Designing a nanobody against an actinomycete sigma-70 region 4 protein

The target's only tryptophan sits next to a tyrosine, in a largely helical site that mixes leucines and valines with several glutamates. The target is an RNA polymerase sigma factor 70 region 4 type 2 domain-containing protein from Actinomycetes, possibly just one domain of it. All structures and binding effects described here are computed, and none is measured.

Target: MDEPLLLAEEHRQVLDALARLTPRQREVLVLRYWSELTEAQIAEALGVSRGTVKSTASRALVTLEKLLEAAR

Starting nanobody: QVKLEESGGGSVQAGGSLRLSCAASGHTSSLYYMGWFRQVPGKEREGVARISVNSGRTWYADSVRDRFTISQDNAKNTVYLQMNSLKLEDTAIYYCTLVDILSSVFGNNKPVWGQGTQVTVSS

Numbering is sequential along each chain, not an antibody scheme. In the starting model, the binder's CDR1 lies against target Leu61, Leu64 and Glu65, CDR2 faces the acidic N-terminal helix, and CDR3 covers target Leu18, Tyr33 and Trp34. Every substitution is in the binder, and each mutant is compared with the reference, the best design so far.

1. Ser55Gln, in CDR2, is predicted to boost binding. The serine hydrogen-bonds to target Glu10, whereas the longer glutamine reaches target Gln13 and the Leu68 backbone and rests against Arg72. Binder Ser52 also lets go of Glu10, but binder Arg50 forms a salt bridge with it. Extra reach probably helps, and this mutant becomes the reference.

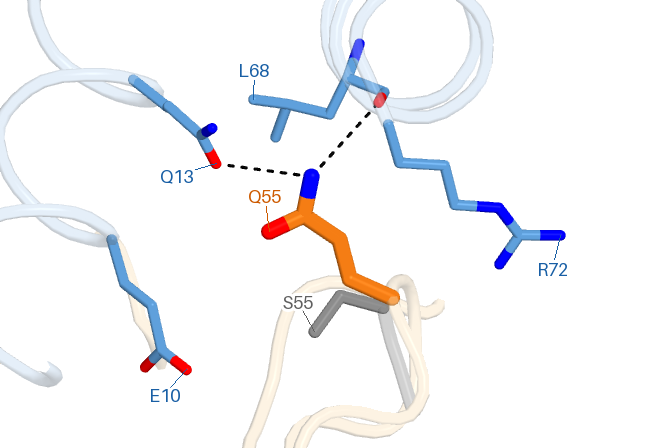
Ser55Gln with target Glu10, Gln13, Leu68 and Arg72, showing the old side chain in gray, the new one in orange and target residues in blue. Throughout, dashed lines are the polar contacts of just the one model drawn; a bond that most other predictions lack is treated as absent in the text.

2. Arg50Met, in CDR2, gives a far poorer predicted binder. The arginine pairs with target Glu10, and with methionine the nanobody cannot be placed reliably. Methionine is long but uncharged, which suggests that this acidic patch needs the positive charge.

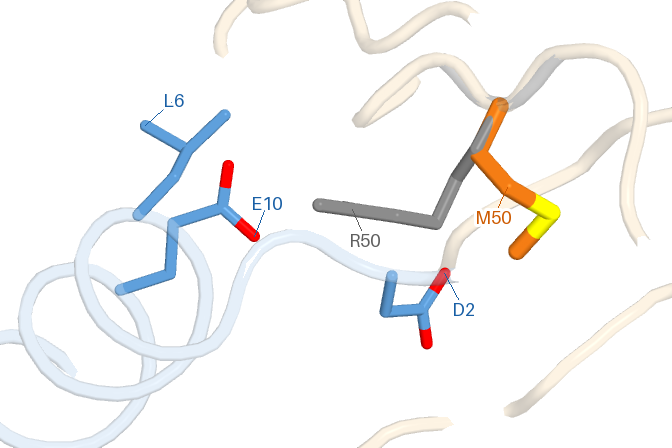
Arg50Met laid onto the earlier pose, with target Asp2, Leu6 and Glu10.

3. Ser29Glu in CDR1 with Ser52Arg in CDR2 is computed to be unfavorable. Position 29 leaves target Glu65 for a salt bridge with target Arg32 and a hydrogen bond to target Tyr33, while the new arginine only grazes Glu10 and Leu68. The pose shifts, breaking backbone hydrogen bonds between binder Ser30 and target Glu65 and between binder Gln55 and target Leu68. The new salt bridge apparently cannot repay those losses.

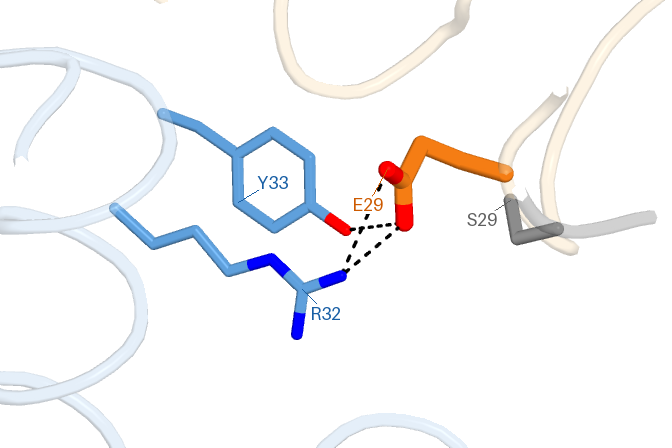
Ser29Glu with target Arg32 and Tyr33, the old binder laid onto the new pose.

4. Tyr33Gln in CDR1 with Ser52Asn in CDR2 makes a better predicted binder. Binder Tyr33 has no stable contact in the reference, while glutamine hydrogen-bonds to the target Leu5 backbone. Asparagine bonds to target Glu10, which the shorter serine only brushes. Binder Phe37 also meets target Asp2 and Pro4, though binder Ser104 loses its bond to target His11. Either substitution could be responsible, and both go forward.

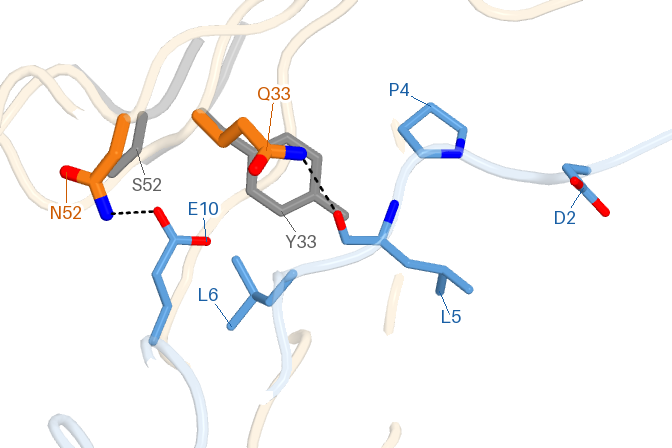
Tyr33Gln and Ser52Asn with target Asp2, Pro4, Leu5, Leu6 and Glu10.

5. Gln33Tyr in CDR1 with Ile101Arg in CDR3 is computed to be favorable. The restored tyrosine gives up the target Leu5 backbone to lie against Leu7 and hydrogen-bond to Glu10. Position 101 trades nonpolar contact with target Leu6 and Val14 for a bond to the Glu10 backbone. Binder Arg50 regains its salt bridge with target Glu3, while the Phe37 contacts disappear. Added positive charge plausibly suits this helix, though the effects cannot be separated. The reference now carries Asn52, Gln55 and Arg101, with the original Tyr33.

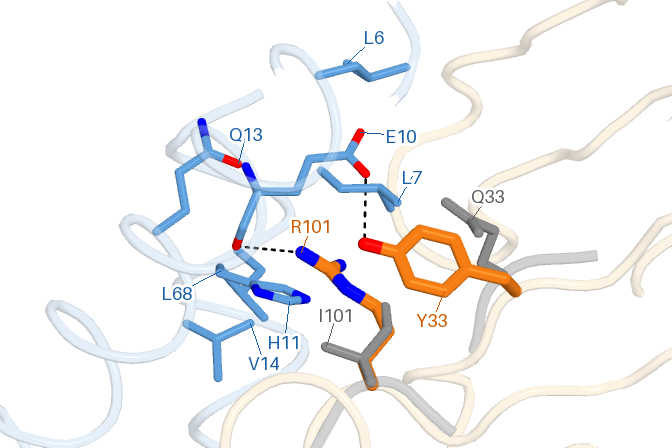
Gln33Tyr and Ile101Arg with target Leu6, Leu7, Glu10 and Val14.

6. Leu102Pro, in CDR3, is predicted to diminish binding sharply. The leucine nestles among target Leu18, Tyr33 and Leu64, and the proline mutant has no dependable pose. Proline probably both underfills this hydrophobic spot and constrains the loop's backbone.

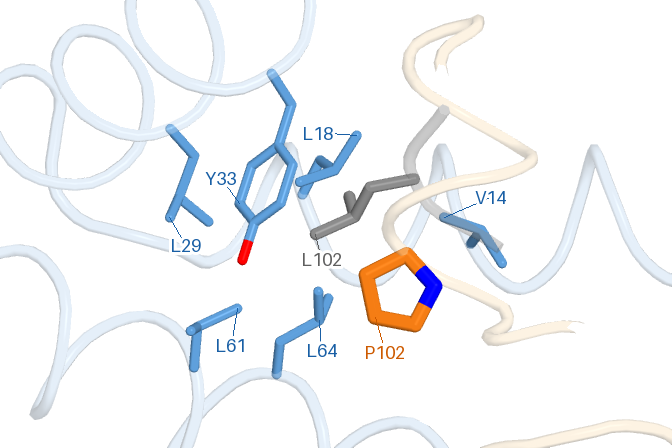
Leu102Pro with target Leu18, Tyr33, Leu61 and Leu64.

7. Leu31Glu, in CDR1, is computed to be strongly unfavorable. Leucine lies against target Leu64, Glu65 and Leu68, but glutamate keeps only Leu68, and binder Ser29 loses target Leu61. A carboxylate is likely ill suited to a spot among leucines and beside another acid.

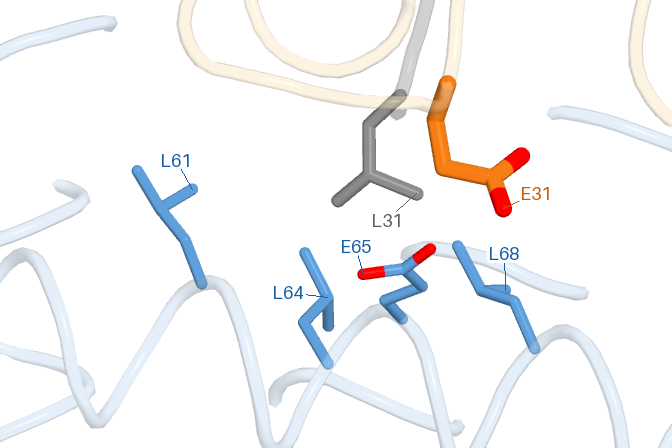
Leu31Glu with target Leu61, Leu64, Glu65 and Leu68.

8. With Leu31Tyr, the nanobody is a much poorer predicted binder. The leucine's fit against target Leu64, Glu65 and Leu68 gives way to an uncertain pose. Taken with the glutamate result, this suggests a need for a nonpolar side chain of modest size.

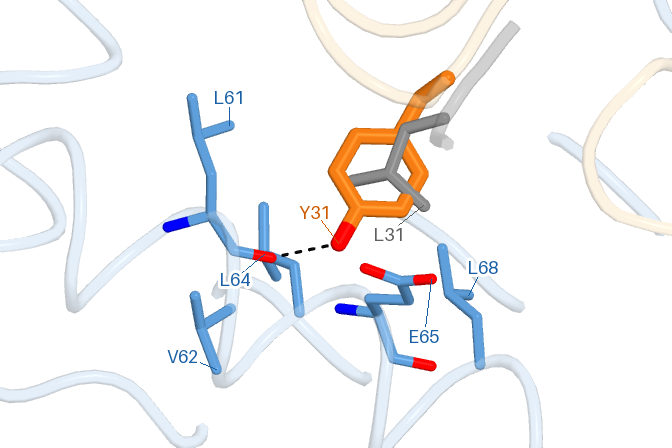
Leu31Tyr with target Leu61, Val62, Leu64, Glu65 and Leu68.

9. Val105Asn with Phe106Leu, both in CDR3, is predicted to diminish binding greatly. Asparagine retains the valine's contacts with target His11 and Val14 but not Leu15. Phenylalanine spans target Leu18, Val30, Tyr33 and Trp34, whereas leucine holds only Trp34, adding a backbone hydrogen bond there. Binder Leu102 also slips off target Leu18. Lost hydrophobic coverage is the likely cause, with each substitution's share unknown.

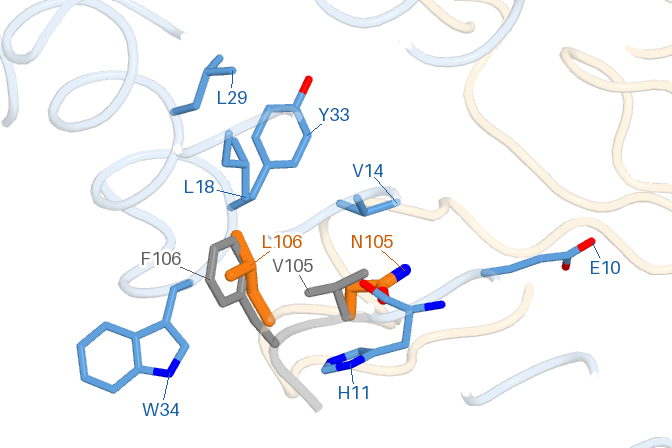
Val105Asn and Phe106Leu with target His11, Val14, Leu18, Tyr33 and Trp34.

10. Phe106Ile alone yields a poorer predicted binder. Isoleucine keeps target Leu18 and Tyr33 but misses Val30 and Trp34. Nearby, binder Asn108 loses its bonds to the target Tyr33 and Trp34 backbone and its contact with Glu36. The ring's breadth seems to matter beyond hydrophobicity alone.

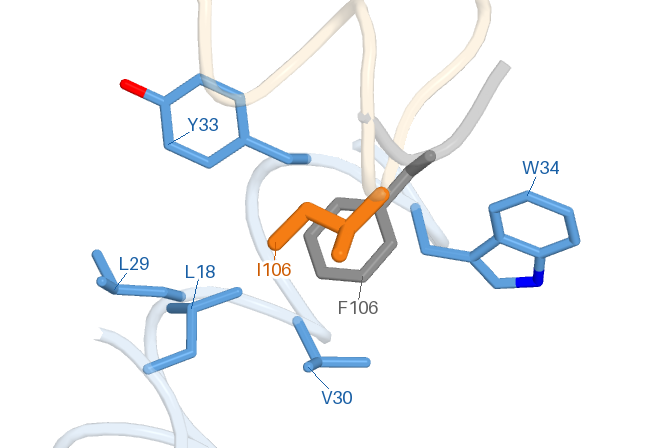
Phe106Ile with target Leu18, Val30, Tyr33 and Trp34.

11. Asn52Gly with Thr58Ile, both in CDR2, is computed to be highly unfavorable. Glycine removes the hydrogen bond to target Glu10, and isoleucine makes no lasting contact where threonine skims target Leu6. Binder Leu31 and Tyr33 also lose target Leu68 and Leu7, respectively. The missing asparagine is the likelier culprit, but it is not tested alone.

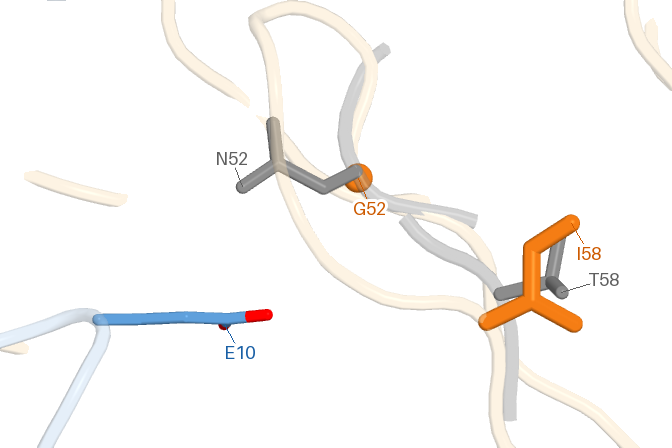
Asn52Gly and Thr58Ile with target Glu10.

12. Gln55Ser in CDR2 with Asp100Asn in CDR3 is predicted to diminish binding. Serine gives up the bonds to target Gln13 and the Leu68 backbone, merely brushing Glu10 and Arg72. Position 100 rests on target Tyr33 either way, and binder Arg101 loses its bond to the target Glu10 backbone. The contacts point mainly to position 55.

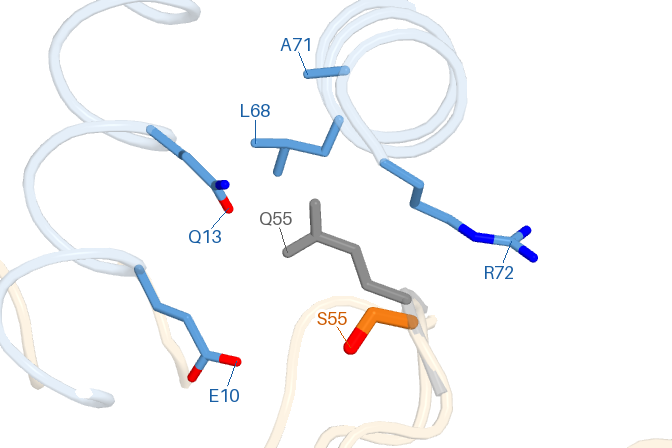
Gln55Ser with target Glu10, Gln13, Leu68 and Arg72.

13. For Asn54Gly, in CDR2, the computed effect is unfavorable. The asparagine only skims target Glu65, Leu68 and Glu69, and glycine has no stable contact. Yet binder Gln55 loses its bond to target Gln13, and binder Arg101 its bond to the Glu10 backbone. Asn54 may help by shaping the loop.

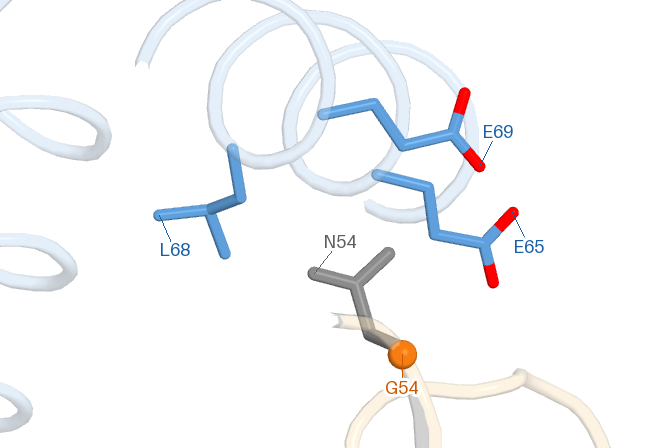
Asn54Gly with target Glu65, Leu68 and Glu69.

14. The Asn54Gln mutant is a poorer predicted binder. Glutamine turns a glancing contact into a hydrogen bond to the target Glu65 backbone, but binder Gln55 stops packing against target Leu68 and the Arg101 bond again breaks. Both a smaller and a larger residue disturb other contacts, which fits a structural role for asparagine.

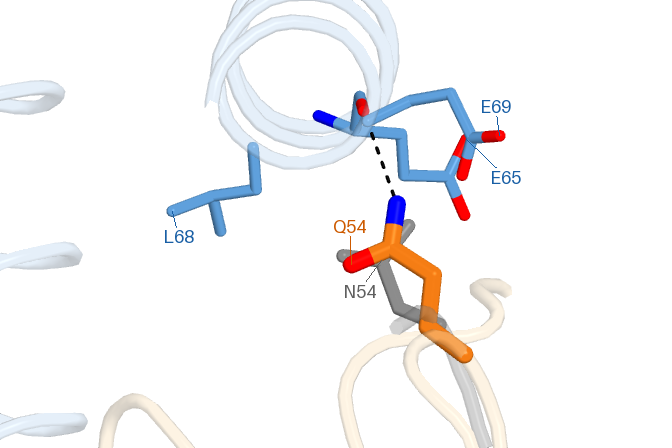
Asn54Gln with target Glu65, Leu68 and Glu69.

15. Gln55Ser by itself is computed to be unfavorable. Once more the links to target Gln13 and Leu68 vanish, along with binder Arg101's bond to the target Glu10 backbone. This reversion could therefore explain mutant 12 without any contribution from Asp100Asn.

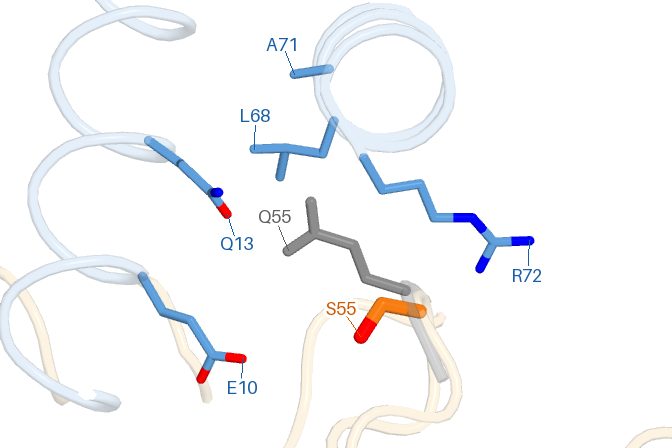
Gln55Ser with target Glu10, Gln13, Leu68, Ala71 and Arg72.

16. Tyr33Gly in CDR1 with Phe106Leu in CDR3 produces a far poorer predicted binder. Glycine abandons target Leu7 and Glu10, while leucine keeps target Leu18 and Tyr33 and gains Leu29 but loses Val30 and Trp34. Binder Arg50 moves from target Glu3 to Leu5. Removing either ring could contribute to the decline.

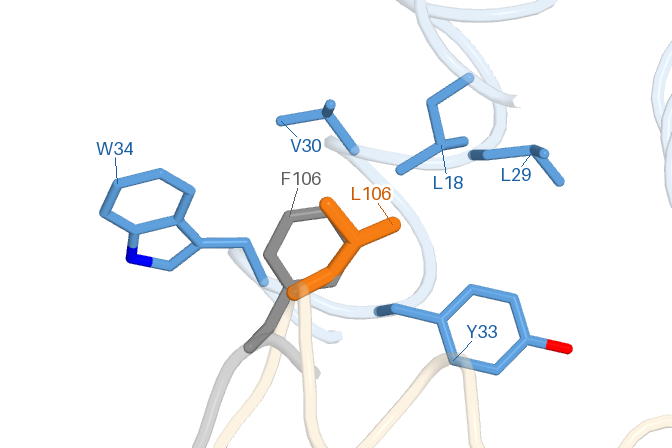
Phe106Leu with target Leu18, Leu29, Val30, Tyr33 and Trp34.

The best design is mutant 5, which differs from the start by Ser52Asn, Ser55Gln and Ile101Arg. It is a far better predicted binder than the starting nanobody, with a confidently modelled interface.

Final nanobody: QVKLEESGGGSVQAGGSLRLSCAASGHTSSLYYMGWFRQVPGKEREGVARINVNQGRTWYADSVRDRFTISQDNAKNTVYLQMNSLKLEDTAIYYCTLVDRLSSVFGNNKPVWGQGTQVTVSS

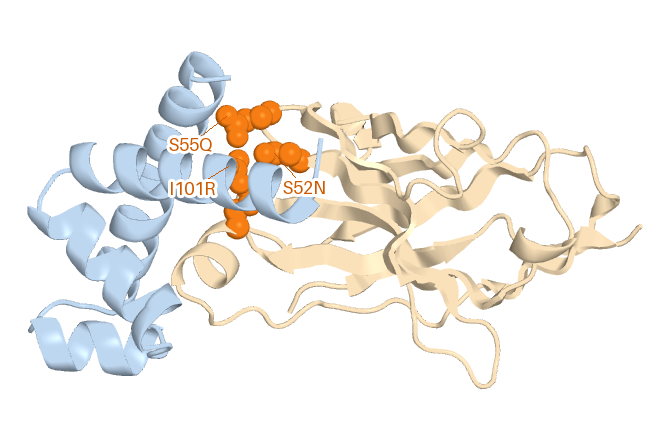
The final complex, with the target pale blue, the binder pale orange and the side chains that differ from the start as orange spheres.

For this target, the predictions favor close hydrophobic packing alongside polar partners for the acidic helix. On the hydrophobic side, they favor binder Leu31 against target Leu64 and Leu68, binder Leu102 among target Leu18, Tyr33 and Leu64, and an aromatic ring at binder position 106 reaching target Val30 and Trp34. On the polar side, they favor a positive charge at binder position 50 for target Glu3 and Glu10, and a long amide at 55 for target Gln13 and the Leu68 backbone, with asparagine kept at 54. Binder Tyr33, Asn52, Arg101 and Val105 also look suitable, though they are only tested in combinations. The predictions argue against an acid or bulky ring at binder position 31, proline at 102, a smaller side chain at 55 or 106, and new bonds that come at the cost of established contacts.